The target is the DNA polymerase beta subunit of Thioalkalivibrio nitratireducens; the sequence studied may be a single domain of it. The binder is a minibinder of 94 residues, built largely from three helices.

Target sequence: MRNASTIDPHTRSALAAFEPLVRKRYGAHFAGMVLFGSRARGDHRPDSDADVAIFIDATDDPIREQMDIAEDAYQVFLDTGVLIQPWVFTGRPDAPCASPAEGLLNAVEEEGLLF

The site spans two helices, running from I63 to Y74 and on to F77 and L78, together with strand residues Q85 and W87 and loop residues P46, D47, D49, G81, L83, P100 and A101. Much of this surface is nonpolar, with M67, Y74, F77 and L83 among its larger side chains, while D47, D49 and E71 add negative charge.

Starting design: NKKQIKALIKELEAGIKKLEKAADDADNDDELLKAAKKLVLKWIVIMMLGEDGDEELIKKAKKLRKKLIKIMRKIAKRRKKKKKAAKKKKKKKK

Predicted structure:
Amino acid sequence: MRNASTIDPHTRSALAAFEPLVRKRYGAHFAGMVLFGSRARGDHRPDSDADVAIFIDATDDPIREQMDIAEDAYQVFLDTGVLIQPWVFTGRPDAPCASPAEGLLNAVEEEGLLF
Amino acid sequence: NKKQIKALIKELEAGIKKLEKAADDADNDDELLKAAKKLVLKWIVIMMLGEDGDEELIKKAKKLRKKLIKIMRKIAKRRKKKKKAAKKKKKKKK
């Protein structure tokens, strides 16, 4: 997993606003966050999403998790102009649980930046 | 299943079309943003259910998201401007 040195300032500002909301929501269940997609690669356009994988240790209602975290992402969007697209997975960034969304997890592994 | 995903995409597409039309003339940006949030949640469900499914459906869902985000940015920017203007007006009318 690569570090955050390649993230542009606008994206970094949005992630800095988002991270505390995520940590507050999940508390001890929070296992990590990874930026991936065009903003992690550095080839994004100004209107690109910021794709963020959020890892938690478990959930019994993954649809509800996606709904709740999307509210936090929209607040960041209203405040910063960067739309964060959150994806909730279980496991850890270095050891994700198996998921039918393997394409997304592969992208997280290949281009993800821990922050 | 693919039948559910197709139905959700059809609902998403119809909702985005309504939102796009309303965004041109609307006075109620707060309600429009609430409607937009519901559409994004529907899109997230589609992507979670369809990740192991049909590439064509996933491509269509991704295009619809780009359209939805453009509309959301327009509404949010306008909403922010309106709230600033309303606040200033209230201070100075008397």

Structures and binding outcomes alike come from a structure prediction model; no assay has measured any of them. For the starting design, the model finds no placement on the target that it trusts. Each trial below is compared with the working design, the best found up to that point.

## Trial 1: L33K and A76K

The substitutions L33K, near the start of the binder's helix 2, and A76K, in helix 3, are predicted to bind more weakly, and the working design stays as it is. Both replace a nonpolar side chain with a long, charged one. Neither design has a trustworthy pose, so no contact can explain the result.

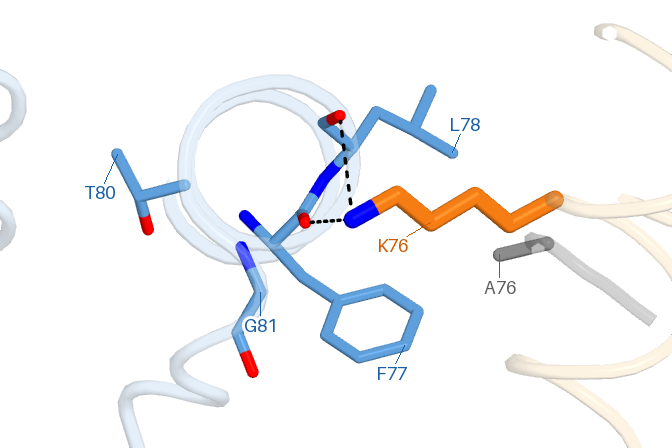
The A76K substitution, with the old side chain in gray, the new one in orange and target residues F77, L78, T80 and G81 in blue. Each close-up shows one of several predicted models, with close polar atoms joined by dashes; the text follows the consensus of the predictions, so the two can differ.

## Trial 2: L41F, R73K and R79Q

With L41F in helix 2 and R73K and R79Q in helix 3, predicted binding is reduced, so none of the three is kept. L41F enlarges a nonpolar side chain, R73K preserves a positive charge and R79Q removes one. Again neither pose is reliable, and the loss cannot be assigned to any one of them.

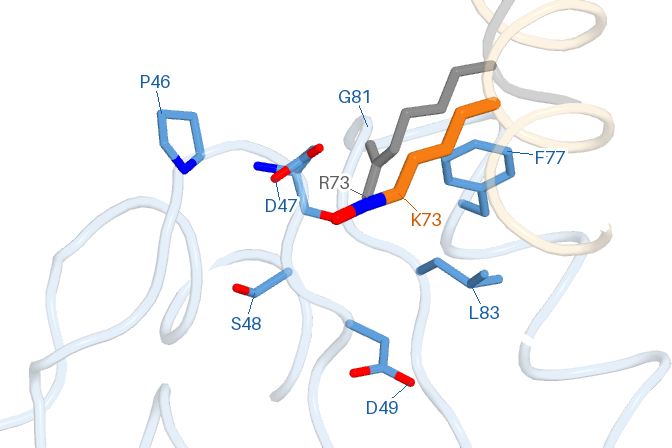
The R73K substitution of trial 2, shown near target residues P46, D47, F77 and L83.

## Trial 3: M48S and R73K

M48S, late in helix 2, joined with R73K in helix 3, leaves predicted binding about unchanged, and the working design is retained. S48 hydrogen-bonds to the target's Q66 in the model, whereas K73 holds no lasting contact. The small polar serine can evidently reach a polar partner, but that one bond brings no predicted gain.

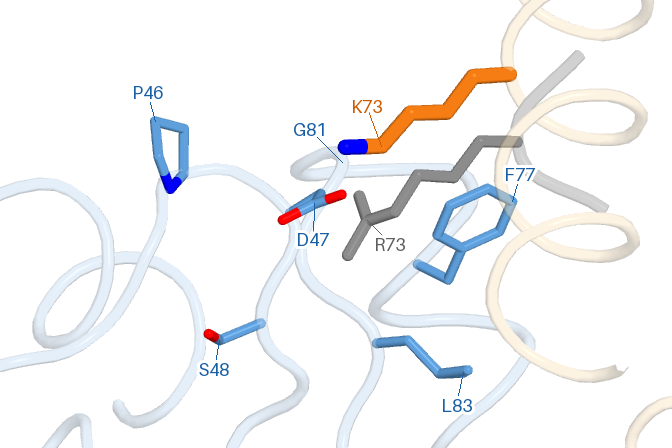
The R73K substitution of trial 3, shown near target residues P46, D47, F77 and G81.

## Trial 4: A7K

A7K, in helix 1, makes almost no difference to predicted binding and is not carried forward. K7 finds no stable partner on the target, which fits a position that plays little direct part in the interface.

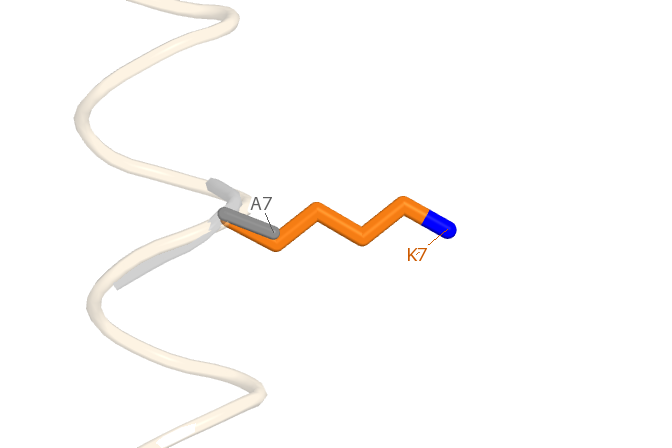
The A7K substitution in helix 1, with no target residue close enough to be drawn.

## Trial 5: W43Y and M72A

W43Y in helix 2 and M72A in helix 3 together are predicted to bind far more tightly, and both enter the working design. The interface can now be read: Y43 hydrogen-bonds to the target's D49 and lies against L83, while A72 rests on F77. Both new side chains are smaller than the old, which may allow closer packing, but the trial does not show which substitution matters more.

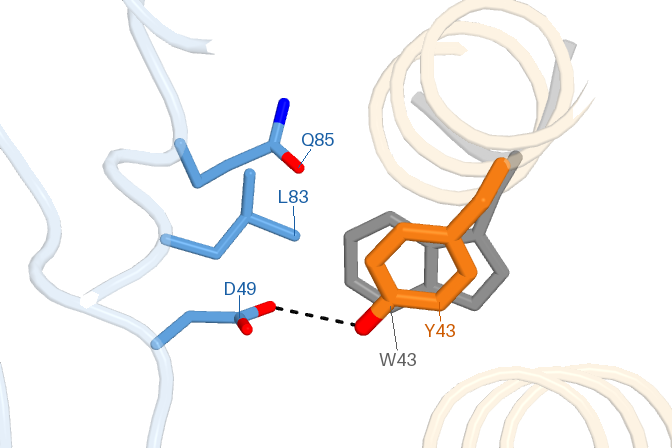
The W43Y substitution, with the old binder laid onto the new pose and target residues D49, L83 and Q85 drawn.

## Trial 6: V40R

V40R, in the middle of helix 2, is predicted to bind far more weakly, so V40 stays. In the working design V40 nestles against the target's Y74 and L83; with R40 the model loses its confident pose altogether. A likely reason is that a bulky, charged arginine is poorly suited to a place filled by a compact nonpolar side chain.

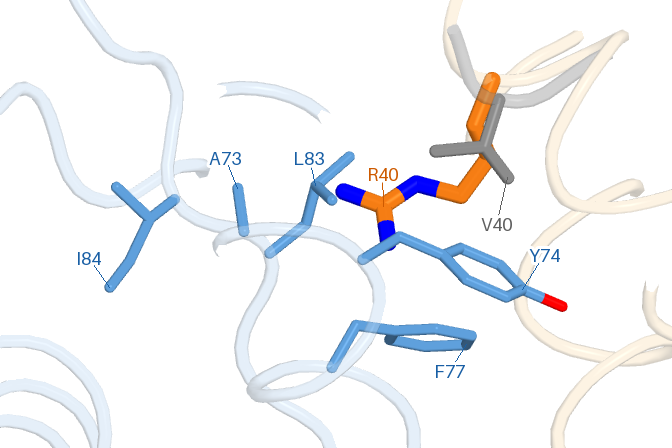
The V40R substitution, laid onto the earlier design's pose beside target residues Y74, F77 and L83.

## Trial 7: K37V and K66N

Predicted binding falls sharply with K37V in helix 2 and K66N in helix 3, and neither is adopted. K37 had formed a salt bridge with the target's E71 and packed along Y74, whereas K66 had only a marginal contact with D47. The variant has no confident pose. Loss of the charge pairing at E71 probably contributes, though the two substitutions are not tested apart.

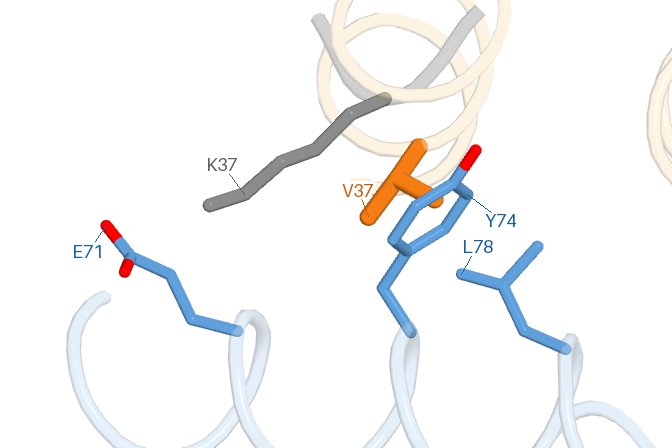
The K37V substitution, laid onto the earlier design's pose beside target residues E71, Y74 and L78.

## Trial 8: K34E

K34E, near the start of helix 2, is predicted to bind more tightly and joins the working design. Neither K34 nor E34 keeps a contact with the target. The only recorded gain lies elsewhere, where the binder's E51 now packs against the target's L104, so the contacts do not really explain the improvement.

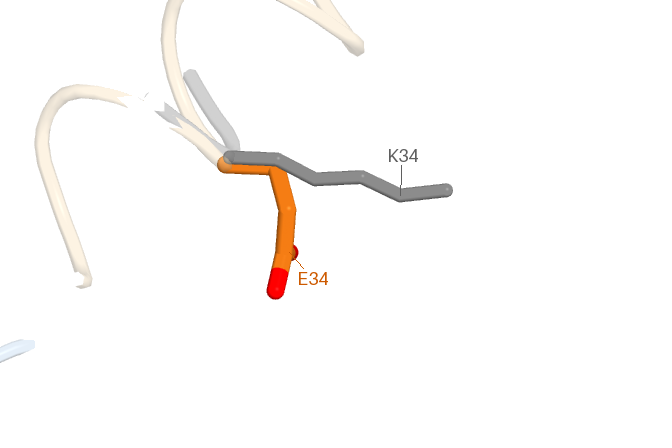
The K34E substitution in helix 2, with no target residue close enough to be drawn.

## Trial 9: R65M

R65M, in helix 3, is predicted to bind more weakly, and R65 is kept. The arginine side chain hydrogen-bonds to the backbone of the target's D47 and forms a salt bridge with D49. M65 gives up both and packs on L83 instead. An uncharged, nonpolar side chain cannot replace the pairing with D49, which plausibly accounts for the drop.

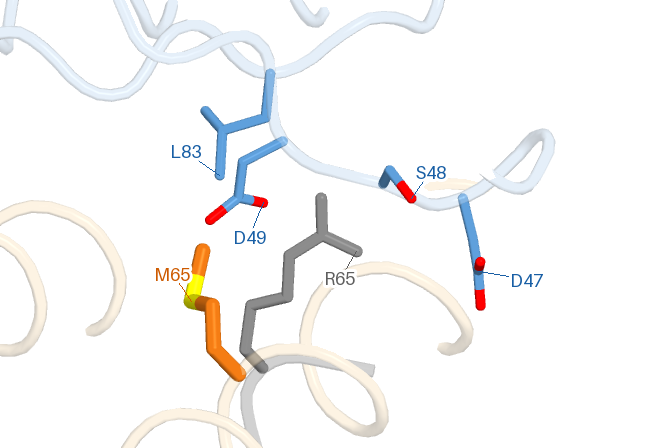
The R65M substitution, shown with target residues D47, S48, D49 and L83.

## Trial 10: Y43F

Y43F, in helix 2, has predicted binding about equal to that of the working design, which keeps its tyrosine. F43 loses the hydrogen bond to the target's D49 and only brushes Q85. Nearby, K37 exchanges its salt bridge with E71 for a backbone hydrogen bond to Y74. The tyrosine hydroxyl therefore seems dispensable here, at least while the aromatic ring remains.

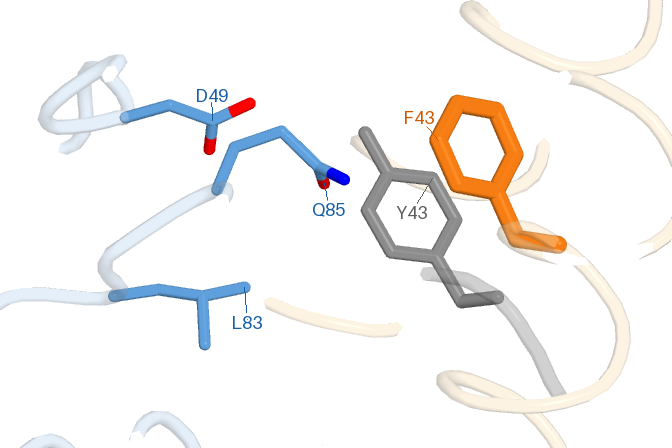
The Y43F substitution, shown with target residues D49, L83 and Q85.

## Trial 11: R65H

Replacing R65 again, this time through R65H, improves predicted binding, and H65 becomes part of the working design. H65 hydrogen-bonds to the target's D49 but loses the arginine's bond to the D47 backbone. Other contacts shift too: L33 gains packing on L78, while Y43 loses its bond to D49. Histidine is smaller than arginine yet still polar, which may suit this spot.

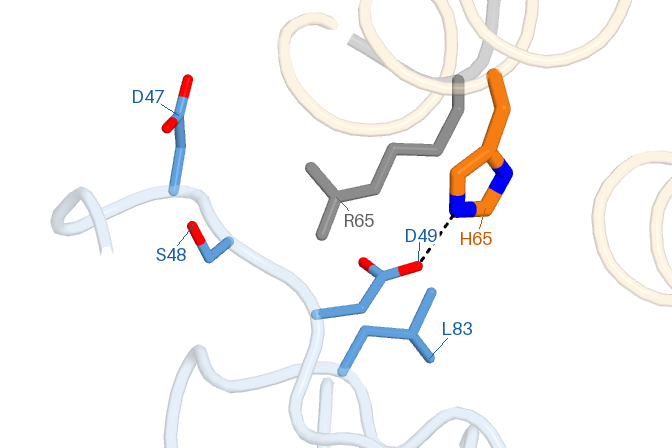
The R65H substitution, shown with target residues D47, S48, D49 and L83.

## Trial 12: R73N

R73N, in helix 3, leaves predicted binding much as it was and is not retained. The arginine side chain hydrogen-bonds to the backbone of the target's G81 and packs on F77; N73 keeps only the packing. In this version of the design, the lost bond and charge appear to cost little.

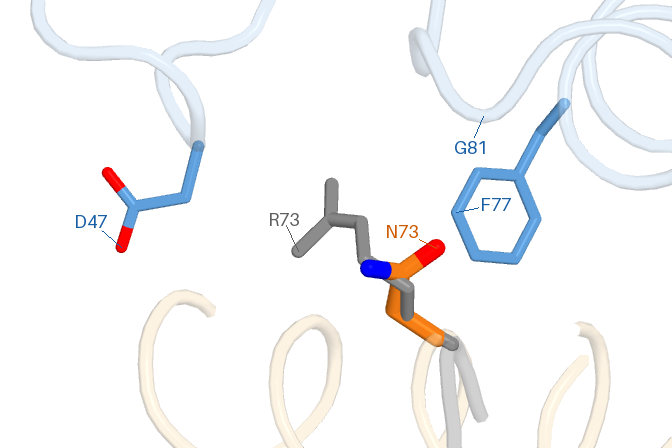
The R73N substitution, shown with target residues D47, F77 and G81.

## Trial 13: V45A

For V45A, in helix 2, the predicted change is negligible, so the valine remains. V45 packs on the target's M67, and the shorter A45 does not reach it steadily. This single nonpolar contact is apparently a minor one.

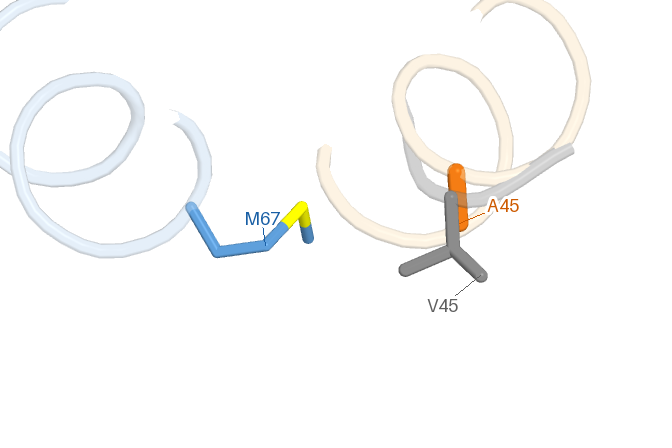
The V45A substitution, shown with target residue M67.

## Trial 14: I9V

I9V, in helix 1, is predicted to bind about as well as the working design, which is left alone. Neither side chain has a lasting contact with the target, and the two are similar in size and character, so a flat result is unsurprising.

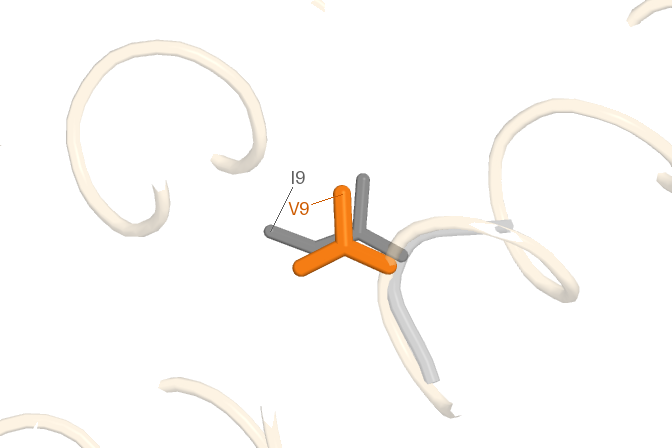
The I9V substitution in helix 1, with no target residue close enough to be drawn.

## Trial 15: K37R, R73Y and R79N

The combination of K37R in helix 2 with R73Y and R79N in helix 3 is predicted to bind far more weakly and is set aside. R37 reproduces every contact of K37: the salt bridge with the target's E71, the backbone hydrogen bond to Y74 and the packing on Y74. Y73 packs on F77 and G81 but loses the side-chain bond to the G81 backbone, and L41 no longer touches M67. These modest differences do not explain so large a fall.

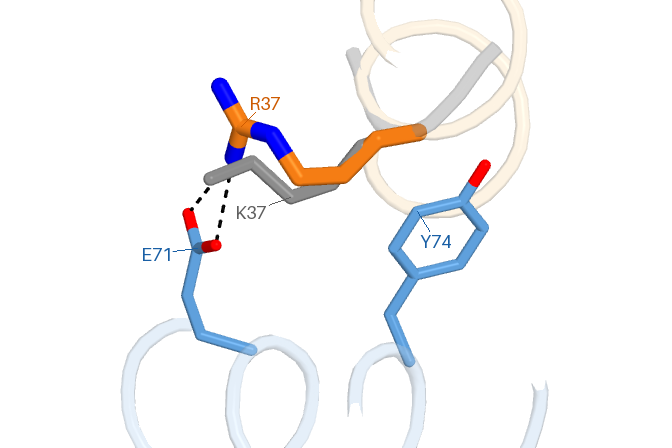
The K37R substitution, shown with target residues E71 and Y74.

## Trial 16: D24N, I69V and A76L

D24N in helix 1, with I69V and A76L in helix 3, gives improved predicted binding, and all three are carried forward. N24, like D24, has no steady contact. V69 moves from the target's F77 and L83 to D47, while L76 packs on F77 and L78, where A76 had made only slight contact. The larger nonpolar side chain at 76 may help, but no trial isolates it.

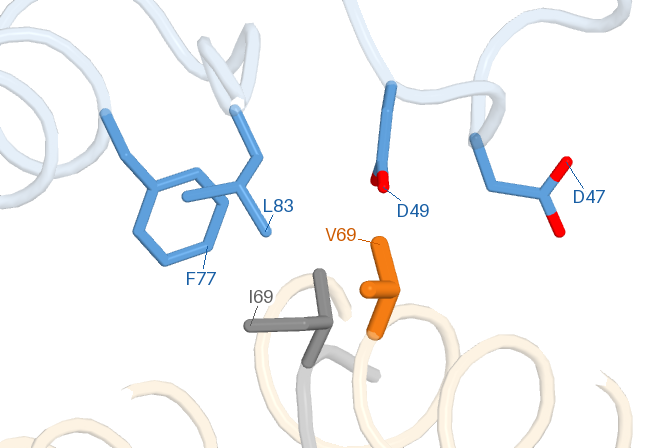
The I69V substitution, shown with target residues D47, D49, F77 and L83.

## Trial 17: K91G

K91G, near the end of helix 3, produces no appreciable predicted change, and K91 stays. Neither residue has a stable contact with the target, consistent with a position outside the interface.

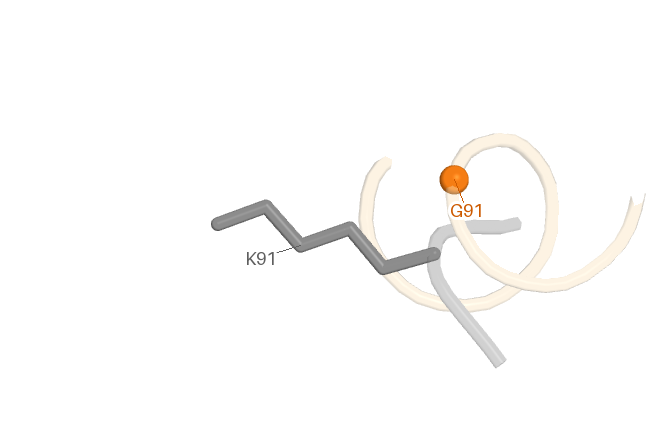
The K91G substitution in helix 3, with no target residue close enough to be drawn.

## Trial 18: L33A, R73E and L76I

L33A in helix 2, together with R73E and L76I in helix 3, is predicted to bind far more weakly, and the working design is unchanged. A33 loses the packing on the target's L78 and the backbone hydrogen bond to Y74. E73 loses its predecessor's side-chain bonds to the backbones of P46 and G81, while I76 keeps the contacts of L76. The whole pose shifts. Placing a negative charge at 73, near D47, is a plausible part of the problem, but the causes cannot be separated.

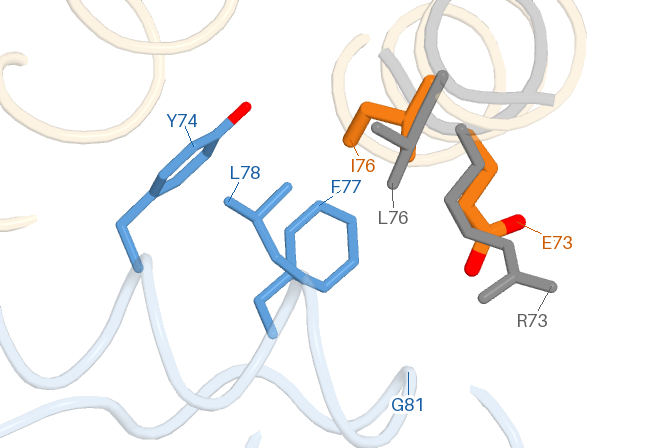
The R73E and L76I substitutions, with the old binder laid onto the new pose and target residues Y74, F77, L78 and G81 drawn.

## Trial 19: E51I and H65L

E51I, in the loop after helix 2, and H65L, in helix 3, together reduce predicted binding, so neither is accepted. I51 trades a side-chain hydrogen bond to the backbone of the target's A101 for packing on W87, A101 and L104. L65 packs on L83 but loses the histidine's bonds to D49 and Q85. As with R65M, a nonpolar side chain at 65 forfeits polar contact with D49, although E51I may share the blame.

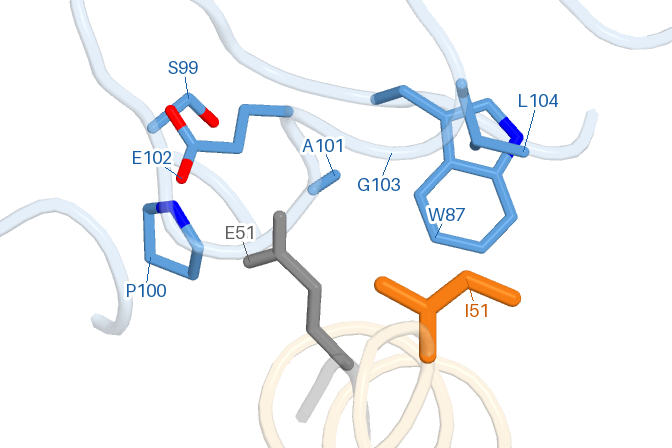
The E51I substitution, shown with target residues W87, P100, A101 and L104.

## The final design

The best design overall is the one reached in trial 16. It carries D24N, K34E, W43Y, R65H, I69V, M72A and A76L, has a confident modelled interface and is predicted to bind far more tightly than the starting design.

Final design: NKKQIKALIKELEAGIKKLEKAANDADNDDELLEAAKKLVLKYIVIMMLGEDGDEELIKKAKKLHKKLVKIARKILKRRKKKKKAAKKKKKKKK

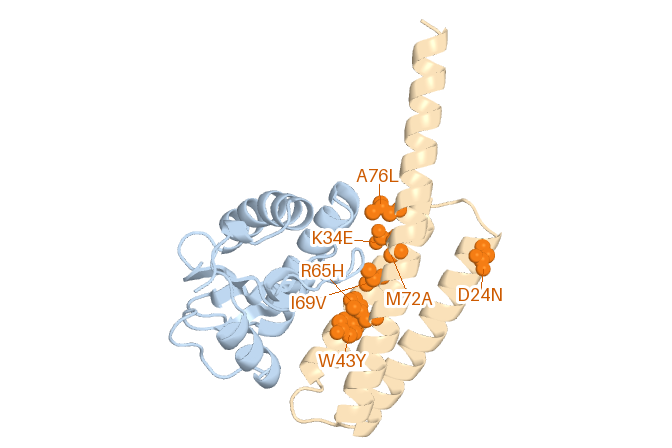
The whole final complex, with the target in pale blue, the binder in pale orange and the side chains that differ from the start as orange spheres.

## What this target wants from a binder

The predictions favor a mostly nonpolar face on helices 2 and 3, edged with polar side chains that answer the target's acidic residues. Position 40 has the clearest demand: a compact nonpolar side chain against Y74 and L83, not arginine. L33 and L76 extend this face over L78, with L76 also on F77, though their substitutions were only tested in company. A small alanine at 72 fits against F77, and an aromatic residue suits 43, where tyrosine and phenylalanine are predicted to be equivalent.

Position 65 favors a polar side chain that can bond to D49. Histidine is predicted to be better than arginine, while methionine is worse, as is leucine when paired with E51I. At 37, a positive charge matches E71; valine accompanies a large predicted loss, but so does arginine in a different combination, so lysine is simply the safest choice. Arginine at 73 makes several contacts, yet asparagine was tolerated in an earlier working design. Glutamate there is best avoided near D47, with the caution that it was never tried alone.

Not every contact matters equally: trimming V45 costs little in the predictions. Positions 7, 9 and 91, which lack steady contacts, also tolerate the changes tried. K34E is a reminder that a predicted gain can arise where the contacts offer no explanation.